The target is the catalytic subunit of molybdopterin synthase from Planctomycetota, an enzyme of molybdenum cofactor biosynthesis.

Target sequence: MTTSAQQNNDCFIETALHEGPVSISPLGWPADCGAECIFLGRTRLESHPKRGLLQRIIYHTYHEMAETKLNEIAIAASQKFPIRAIRIIHAHGPVPPSHASVLIQTATPHRSESFAATKFVIDTLKHAVPIWKQEIWADNSSTWVKGCIAHDLDEHGQSQDPNHDPDQHRHHTPPLDLPYNP

The site spans several strands, together with neighbouring helices and loops, and the binder is a 124-residue nanobody.

Starting sequence: QVQLQESGGGLVQAGGSLRLSCATSTHLSDDYVVAWFRQAPGKEREFVAVLLLRIDSADYANSVKNRFTISRDNAKNTVYLQMNSLKPEDTAVYYCAAMTLEKPKFSEKSFDNWGQGTQVTVSS

Folding the sequences together gives this model.
């Protein structure tokens, strides 16, 4: 398990590849921050018309490049935004539906900066990290996401990768029908 | 057990192009990952490009991104590295390497089949 944590121009930076699902942990809180933005990229339940329900996604990573790219993204974000603490953790290996594969936490003096910094990190991840998704279906078959690693899906959950795999014609499966009381 | 043989190296002027070939002794199943590495004199070997054969998905070192393209021809059992806009700092011995993708986390050490290398020299 490899973790990178460092102080950079009064900014705490932690980046890591984590085996299995990722989870939130508290930042050591910087006194001059009034805002923290937390983003979790979670695996949606999906059904494939031929293969059944999605059972898990296995994230394959080229270790040294992925670690380096995560750290570079965190440094770039800390130089562009007034970030006092930033954490970027990406899963490798299996992540089942409803669990998170990506955690981003940013701490900034004010809220608009946290939102902007977190969005910058998410948008940058799609271009920079050598990670491939292997989707495992109920019939034990697998499909792979073509092209570069994409975390910036359209509003309907489809990859915007131009090398889209035709076997990825799938229906979005809504969450279980649990009571919802807004 | 899979033998890899690089070819296509040589001397080229800066700004020029070369295509390297990595011929494999047998067909590589879709479980394979193929990569190019390079080593300049007095330097450590460094990653250049990687191709996941299952979906022909590629990734590149920042220093070569948008100039180099990795691809394959299944009918010829060959993986290519197209190198455009060559610079003197691209001068190195280029190696192709292959591994079967068995674990979700892999690294340079995971590559257990290597070619002998082909020299690329870019003159200024």
């Amino acid at each position: 398990m490899t973790t990178s944590a460092q102080q950079n121009n009064d900014c705490f930076i932690e980046t890591a590849l984590h085996e299995g699902p990722v989870s939130i942990s508290p930042l050591g809180w910087p006194a001059d921050c009034g805002a923290e933005c937390i983003f979790l990229g979670r695996t949606r339940l999906e059904s494939h018309p031929k293969r059944g329900l999605l059972q898990r996604i296995i994230y394959h990573t080229y270790h040294e490049m992925a670690e380096t790219k995560l750290n570079e993204i965190a440094i770039a974000a800390s130089q562009k935004f007034p970030i006092r603490a930033i954490r970027i953790i990406h899963a490798h290996g299996p992540v089942p539906p409803s669990h998170a594969s990506v955690l981003i936490q940013t701490a900034t003096p004010h809220r608009s900066e946290s939102f902007a910094a977190t969005k910058f990190v998410i948008d940058t991840l799609k271009h920079a990290v050598p990670i491939w998704k292997q989707e495992i279906w109920a019939d034990n078959s697998s499909t792979w996401v073509k092209g570069c690693i994409a975390h910036d899906l359209d509003e309907h959950g489809q990859s915007q990768d131009p090398n889209h795999d035709p076997d990825q014609h799938r229906h979005h499966t809504p969450p279980l029908d649990l009571p919802y009381n807004p | 057990q899979v033998q890899l043989q690089e070819s296509g190296g040589g001397l080229v002027q800066a700004g020029g192009s070369l295509r390297l070939s990595c011929a494999t002794s047998t067909h590589l199943s879709d479980d394979y990952v193929v990569a190019w590495f390079r080593q300049a004199p007095g330097k450590e070997r460094e990653f250049v490009a990687v191709l996941l054969l299952r979906i022909d998905s590629a990734d590149y070192a920042n220093s070569v991104k948008n100039r180099f393209t990795i691809s394959r021809d299944n009918a010829k059992n060959t993986v290519y590295l197209q190198m455009n806009s060559l610079k003197p700092e691209d001068t190195a011995v280029y190696y192709c390497a292959a591994m079967t993708l068995e674990k979700p986390k892999f690294s340079e050490k995971s590559f257990d089949n290597w070619g002998q290398g082909t020299q690329v020299t870019v003159s200024s």

Numbering runs sequentially along each chain and follows no antibody scheme. On the target, the site includes strand residues I58 to T61, H92, W132 and W144, loop residues Y62 and P130, and helical residues H63, E64, M65 and K69. The nanobody meets it through CDR2, CDR3 and some framework residues. Every structure and every effect on binding described here is a computer prediction, not a measurement. Each step starts from the incumbent, the best design so far.

What does P104→D do in CDR3, where the proline rests against target I58 and G93 and shares a backbone hydrogen bond with target T61? Predicted binding is far weaker, and no reliable complex emerges. The likely cause is that aspartate puts a charge beside a nonpolar surface while removing a ring that restrains the loop. The starting design stays.

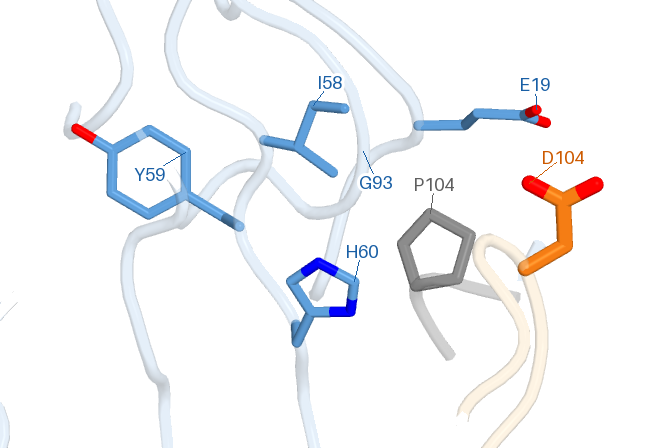
P104→D near target I58, H60 and G93, with the old side chain gray, the new one orange and target residues blue. The close-ups each come from a single predicted structure, whose polar contacts are dashed; a bond that most other predictions lack is treated as absent in the text.

CDR3 residue F106 lies against target T61, Y62 and W132, pairing its backbone with those of T61 and H63. How does F106→W fare? It is predicted to be advantageous and becomes the incumbent. Tryptophan keeps these contacts and adds a hydrogen bond to the target T61 backbone, while binder D59 gains contact with target W132. The indole probably suits this spot because it combines an aromatic face with a donor that phenylalanine lacks.

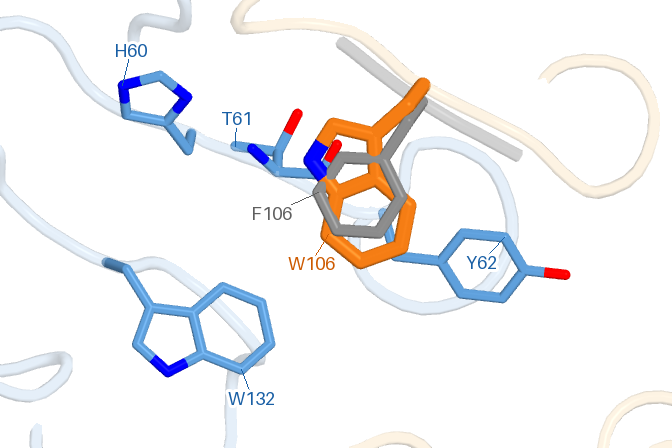
F106→W among target T61, Y62 and W132.

What follows from W106→T/S107→T, which replaces that tryptophan and a CDR3 serine that only grazes target Y62 and E64? Predicted affinity decreases sharply, and the binder cannot be placed with confidence. Loss of the large aromatic side chain is the likelier cause, although the changes are not tested separately.

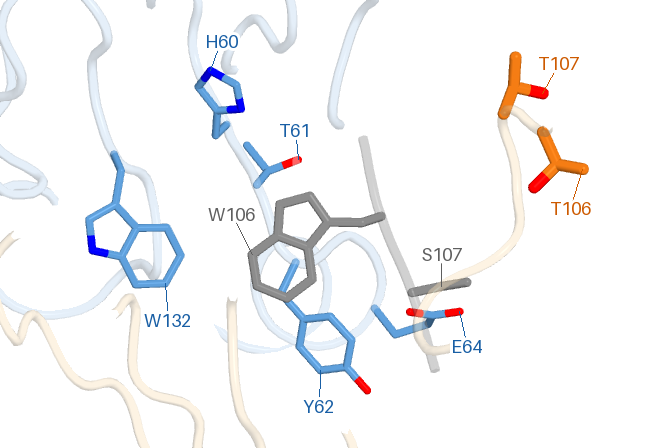
W106→T/S107→T beside target T61, Y62, E64 and W132.

In CDR2, S57 touches and hydrogen bonds to target W132, while in CDR3, K105 lies along target H63 and H92. What is the effect of S57→R/K105→Y? The pair is predicted to be severely damaging and yields no dependable pose. Arginine may be too large for the serine's place, but this step cannot assign the blame to either change.

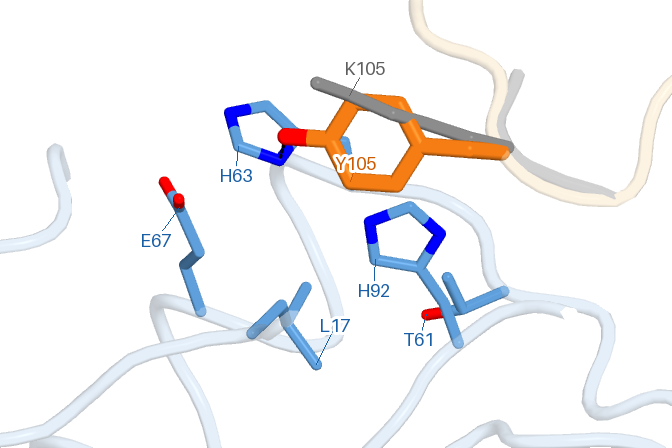
K105→Y near target T61, H63 and H92.

CDR3 residue L101 contacts target H60 and W144, and P104 now sits against target I58, H60 and G93. What happens with L101→Y/P104→Y? Predicted binding is much weaker. The nanobody adopts a different pose, with Y101 against target H127 and I149, and Y104 touching I149 and hydrogen bonding to target D152. The bulkier rings may not fit the original site, and the new contacts apparently fail to compensate.

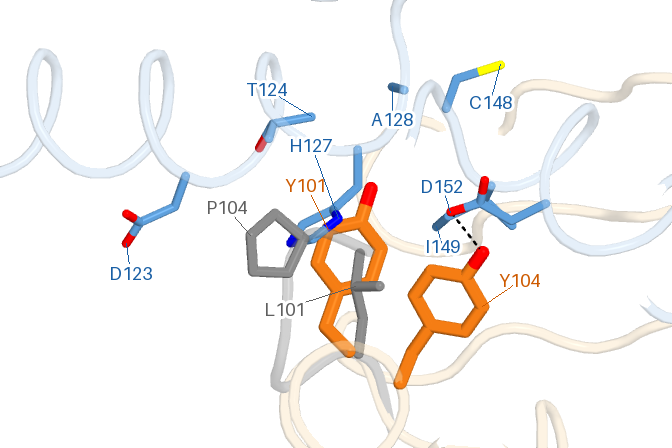
L101→Y/P104→Y with target H127, I149 and D152.

E108 in CDR3 only brushes target Y62 and E64. Does E108→M make a difference? It is predicted to be tolerated, with no clear gain, so the incumbent stays. M108 hydrogen bonds to target Y62 through its backbone. Simply removing a negative charge near target E64 seems insufficient to help.

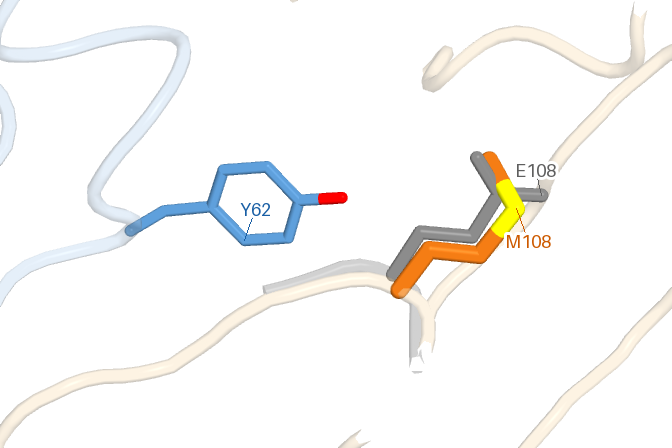
E108→M next to target Y62.

What comes of reversing a CDR2 charge with R54→E, where the arginine leans on target W144? Predicted affinity decreases. Glutamate still touches W144, but binder L101 loses contact with target H60, and the backbone of binder Y60 loses a hydrogen bond to target K69. The cost may therefore come from small adjustments elsewhere, since the local contact does not explain it.

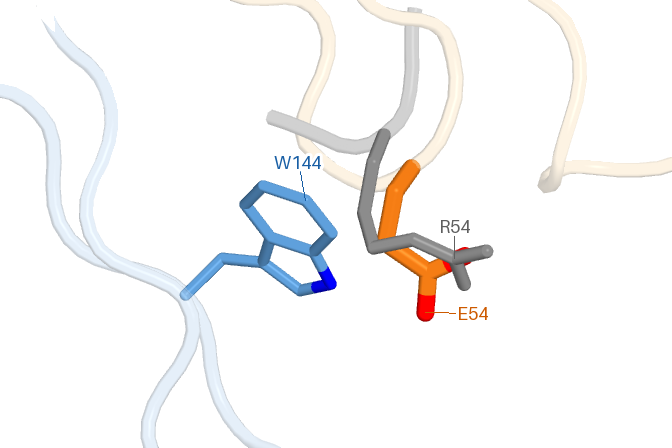
R54→E beside target W144.

D59 in CDR2 forms a salt bridge with target K69 and touches target P130 and W132. How does R54→S/D59→S fare, shortening both this residue and the arginine on target W144? It is predicted to be damaging. S54 still reaches W144, but S59 has only a glancing contact with P130, while binder V33 and L101 gain contact with W132. The lost interactions at position 59 are a plausible cause, though neither change is isolated.

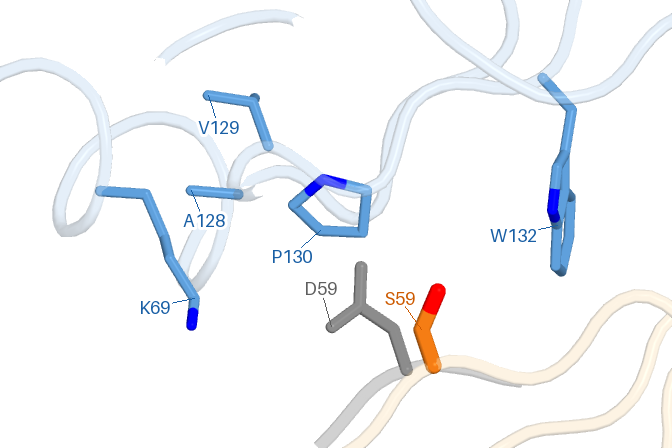
D59→S near target K69, P130 and W132.

What does S57→F do to the CDR2 serine's partnership with target W132? Predicted binding is far weaker, and no trustworthy pose remains. An aromatic ring can stack on tryptophan, but here it removes a hydrogen bond and probably demands more room than the position offers.

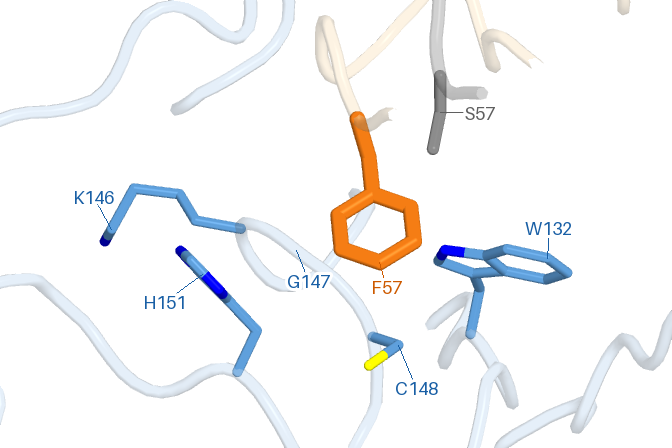
S57→F with target W132, K146 and G147.

R54→E/W106→F alters the CDR2 contact with target W144 and the CDR3 contact with target T61, Y62 and W132. What results? Predicted affinity decreases. E54 stays on W144 and F106 keeps the backbone pairing, but the side-chain hydrogen bond to T61 and this position's contact with W132 are gone. That agrees with the earlier single changes, which favored arginine and tryptophan over these alternatives.

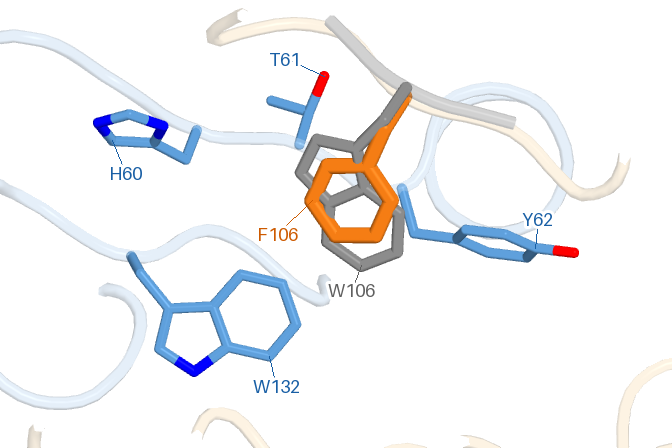
W106→F among target T61, Y62 and W132.

What happens when D59→N neutralizes the CDR2 aspartate that pairs with target K69 and touches target P130 and W132? Predicted affinity increases, and N59 joins W106 in the incumbent. Asparagine hydrogen bonds to K69 and stays against P130, giving up W132 but adding a hydrogen bond to the backbone of target A128. Its amide can donate as well as accept, which may be worth more here than the salt bridge.

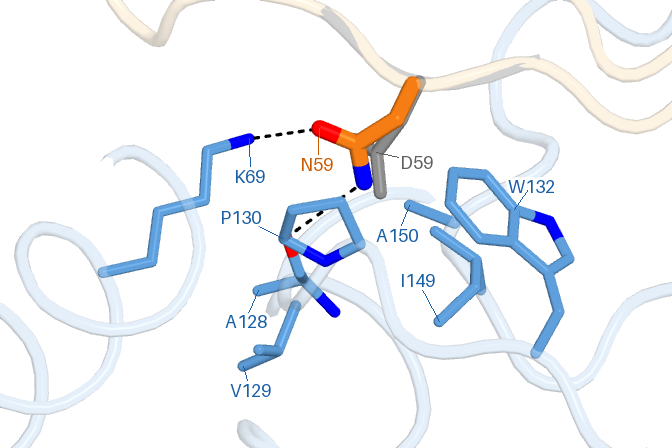
D59→N near target K69, A128 and P130.

How does S57→R/N59→K fare, replacing the CDR2 residues that hydrogen bond to target W132, K69 and A128? It is predicted to be highly damaging, leaving the binder without a reliable placement. Long, positive side chains may crowd this patch, and lysine could be repelled by K69. The result fits the other enlargements of position 57, though either change could contribute.

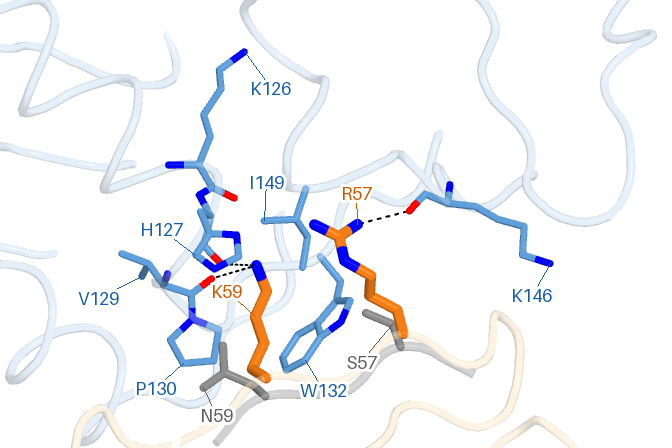
S57→R/N59→K with target H127, P130 and W132.

In CDR3, K105 rests on target H63 and H92, while E108 hardly reaches target Y62 and E64. What does K105→D/E108→H bring? Predicted binding is essentially unchanged, and the incumbent stays. D105 keeps both histidine contacts and hydrogen bonds to target T61 and H63. H108 lies against Y62 and E64, bonding to the former by its side chain and the latter by its backbone. Added hydrogen bonds need not pay, perhaps because polar groups must shed water to form them.

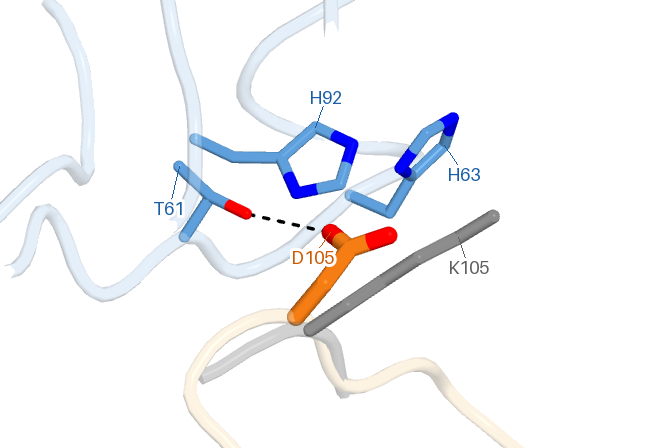
K105→D beside target T61, H63 and H92.

What about K105→R/E108→T, at the same positions facing the target's histidines, Y62 and E64? Predicted binding is stronger, and both changes enter the incumbent. R105 still lies on target H63 and H92 and hydrogen bonds to H63. T108 hydrogen bonds to target Y62 and E64, with its backbone also bonding to E64. A short hydroxyl side chain plausibly suits an acidic neighbour better than glutamate does, but the credit belongs to the pair.

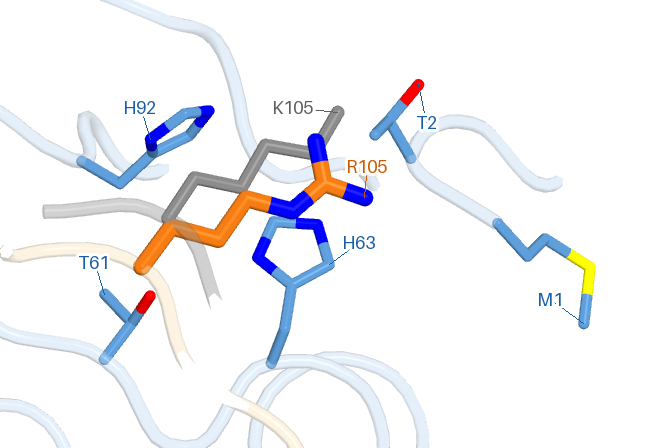
K105→R near target T61, H63 and H92.

I55 in CDR2 sits against target W144 and K146. Does a different branching pattern matter in I55→L? The change is predicted to be tolerated, without enough difference to be kept. Leucine retains both contacts as the pose shifts. Binder F47 trades target Y62 for T68, and binder V50 meets target Y62 and M65. Either aliphatic shape appears to serve.

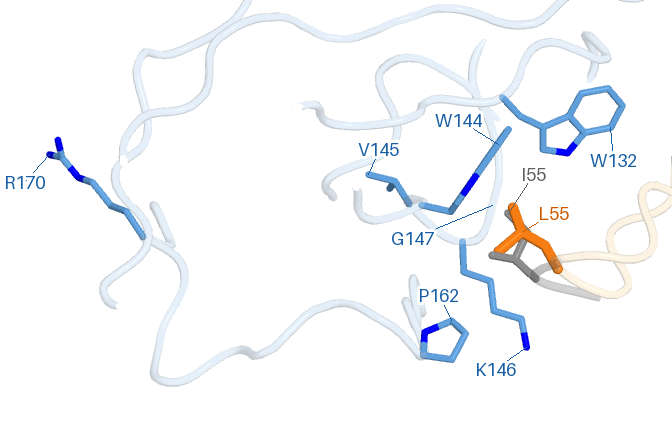
I55→L beside target W144 and K146.

What follows from R54→A/S107→R, which trims the CDR2 arginine on target W144 and lengthens the CDR3 serine skimming target Y62 and E64? Predicted affinity holds steady, so the incumbent remains. A54 still touches W144, suggesting that a long side chain is not essential there. R107 settles against target H63 and E64, but side-chain hydrogen bonds from binder R105 to H63 and binder T108 to E64 disappear.

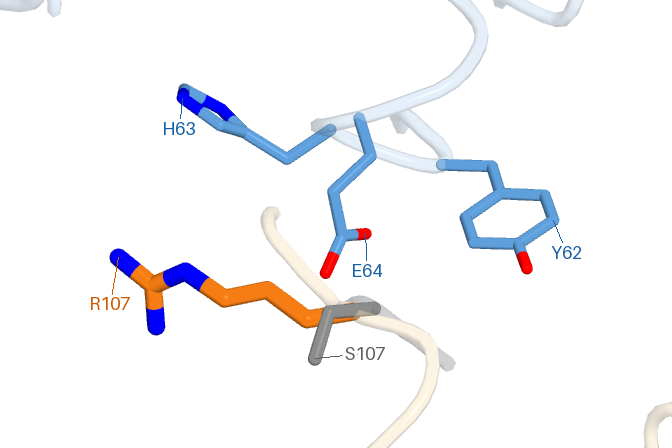
S107→R, one of the paired changes, with target Y62, H63 and E64.

And what does S107→R do alone, at that light contact with target Y62 and E64? It is predicted to be tolerated but brings no gain and is not carried forward. Arginine again meets target H63 and E64, the same hydrogen bonds are lost, and binder I55 loses contact with target K146. The new side chain seems to compete with its neighbours for the same partners.

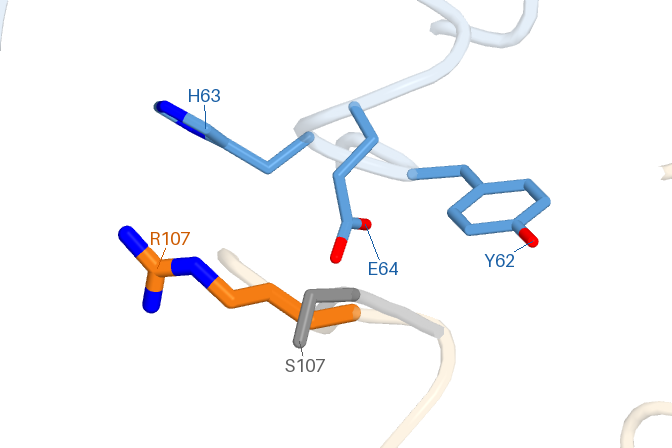
S107→R near target Y62, H63 and E64.

L52 in CDR2 lies against both target W132 and W144, whereas S107 makes only its faint contact with target Y62 and E64. How does L52→D/S107→K fare? Predicted affinity decreases greatly, and no credible pose is found. Because position 107 accepts arginine, the likelier culprit is the aspartate, which puts a charge against two aromatic rings, although it is not tested alone.

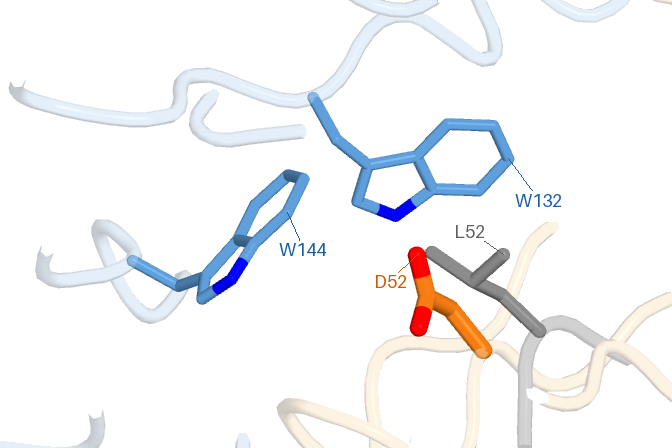
L52→D beside target W132 and W144.

The best design overall carries D59→N/K105→R/F106→W/E108→T. Its predicted binding is far stronger than that of the starting design, and its interface is modelled with confidence.

Final sequence: QVQLQESGGGLVQAGGSLRLSCATSTHLSDDYVVAWFRQAPGKEREFVAVLLLRIDSANYANSVKNRFTISRDNAKNTVYLQMNSLKPEDTAVYYCAAMTLEKPRWSTKSFDNWGQGTQVTVSS

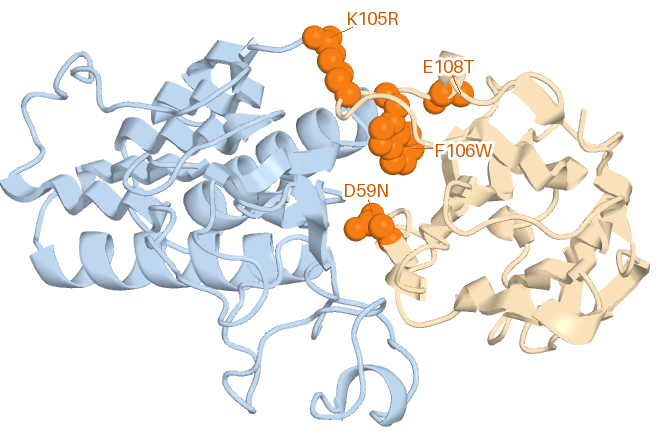
The whole final complex, with the target pale blue, the binder pale orange and side chains that differ from the start as orange spheres.

The predictions favor a binder whose CDR3 pairs its backbone with target T61 and H63, with proline at 104 and tryptophan at 106, where the indole supplies both aromatic contact and a hydrogen bond. Arginine at 105 and threonine at 108 are favored together against the polar patch of target Y62, H63 and E64. Around target W132 and W144, the favored design keeps aliphatic side chains at binder positions 52, 55 and 101 and a small, hydrogen-bonding serine at 57. At 59, a neutral amide that reaches target K69 and the A128 backbone is preferred.

The predictions argue against bulk at binder position 57, aspartate at 104 and glutamate at 54. Paired changes also caution against a charge at 52, a small residue at 106, serine or lysine at 59, and tyrosines at 101 and 104. Leucine at 55 and arginine at 107 are tolerated, but they add no predicted affinity.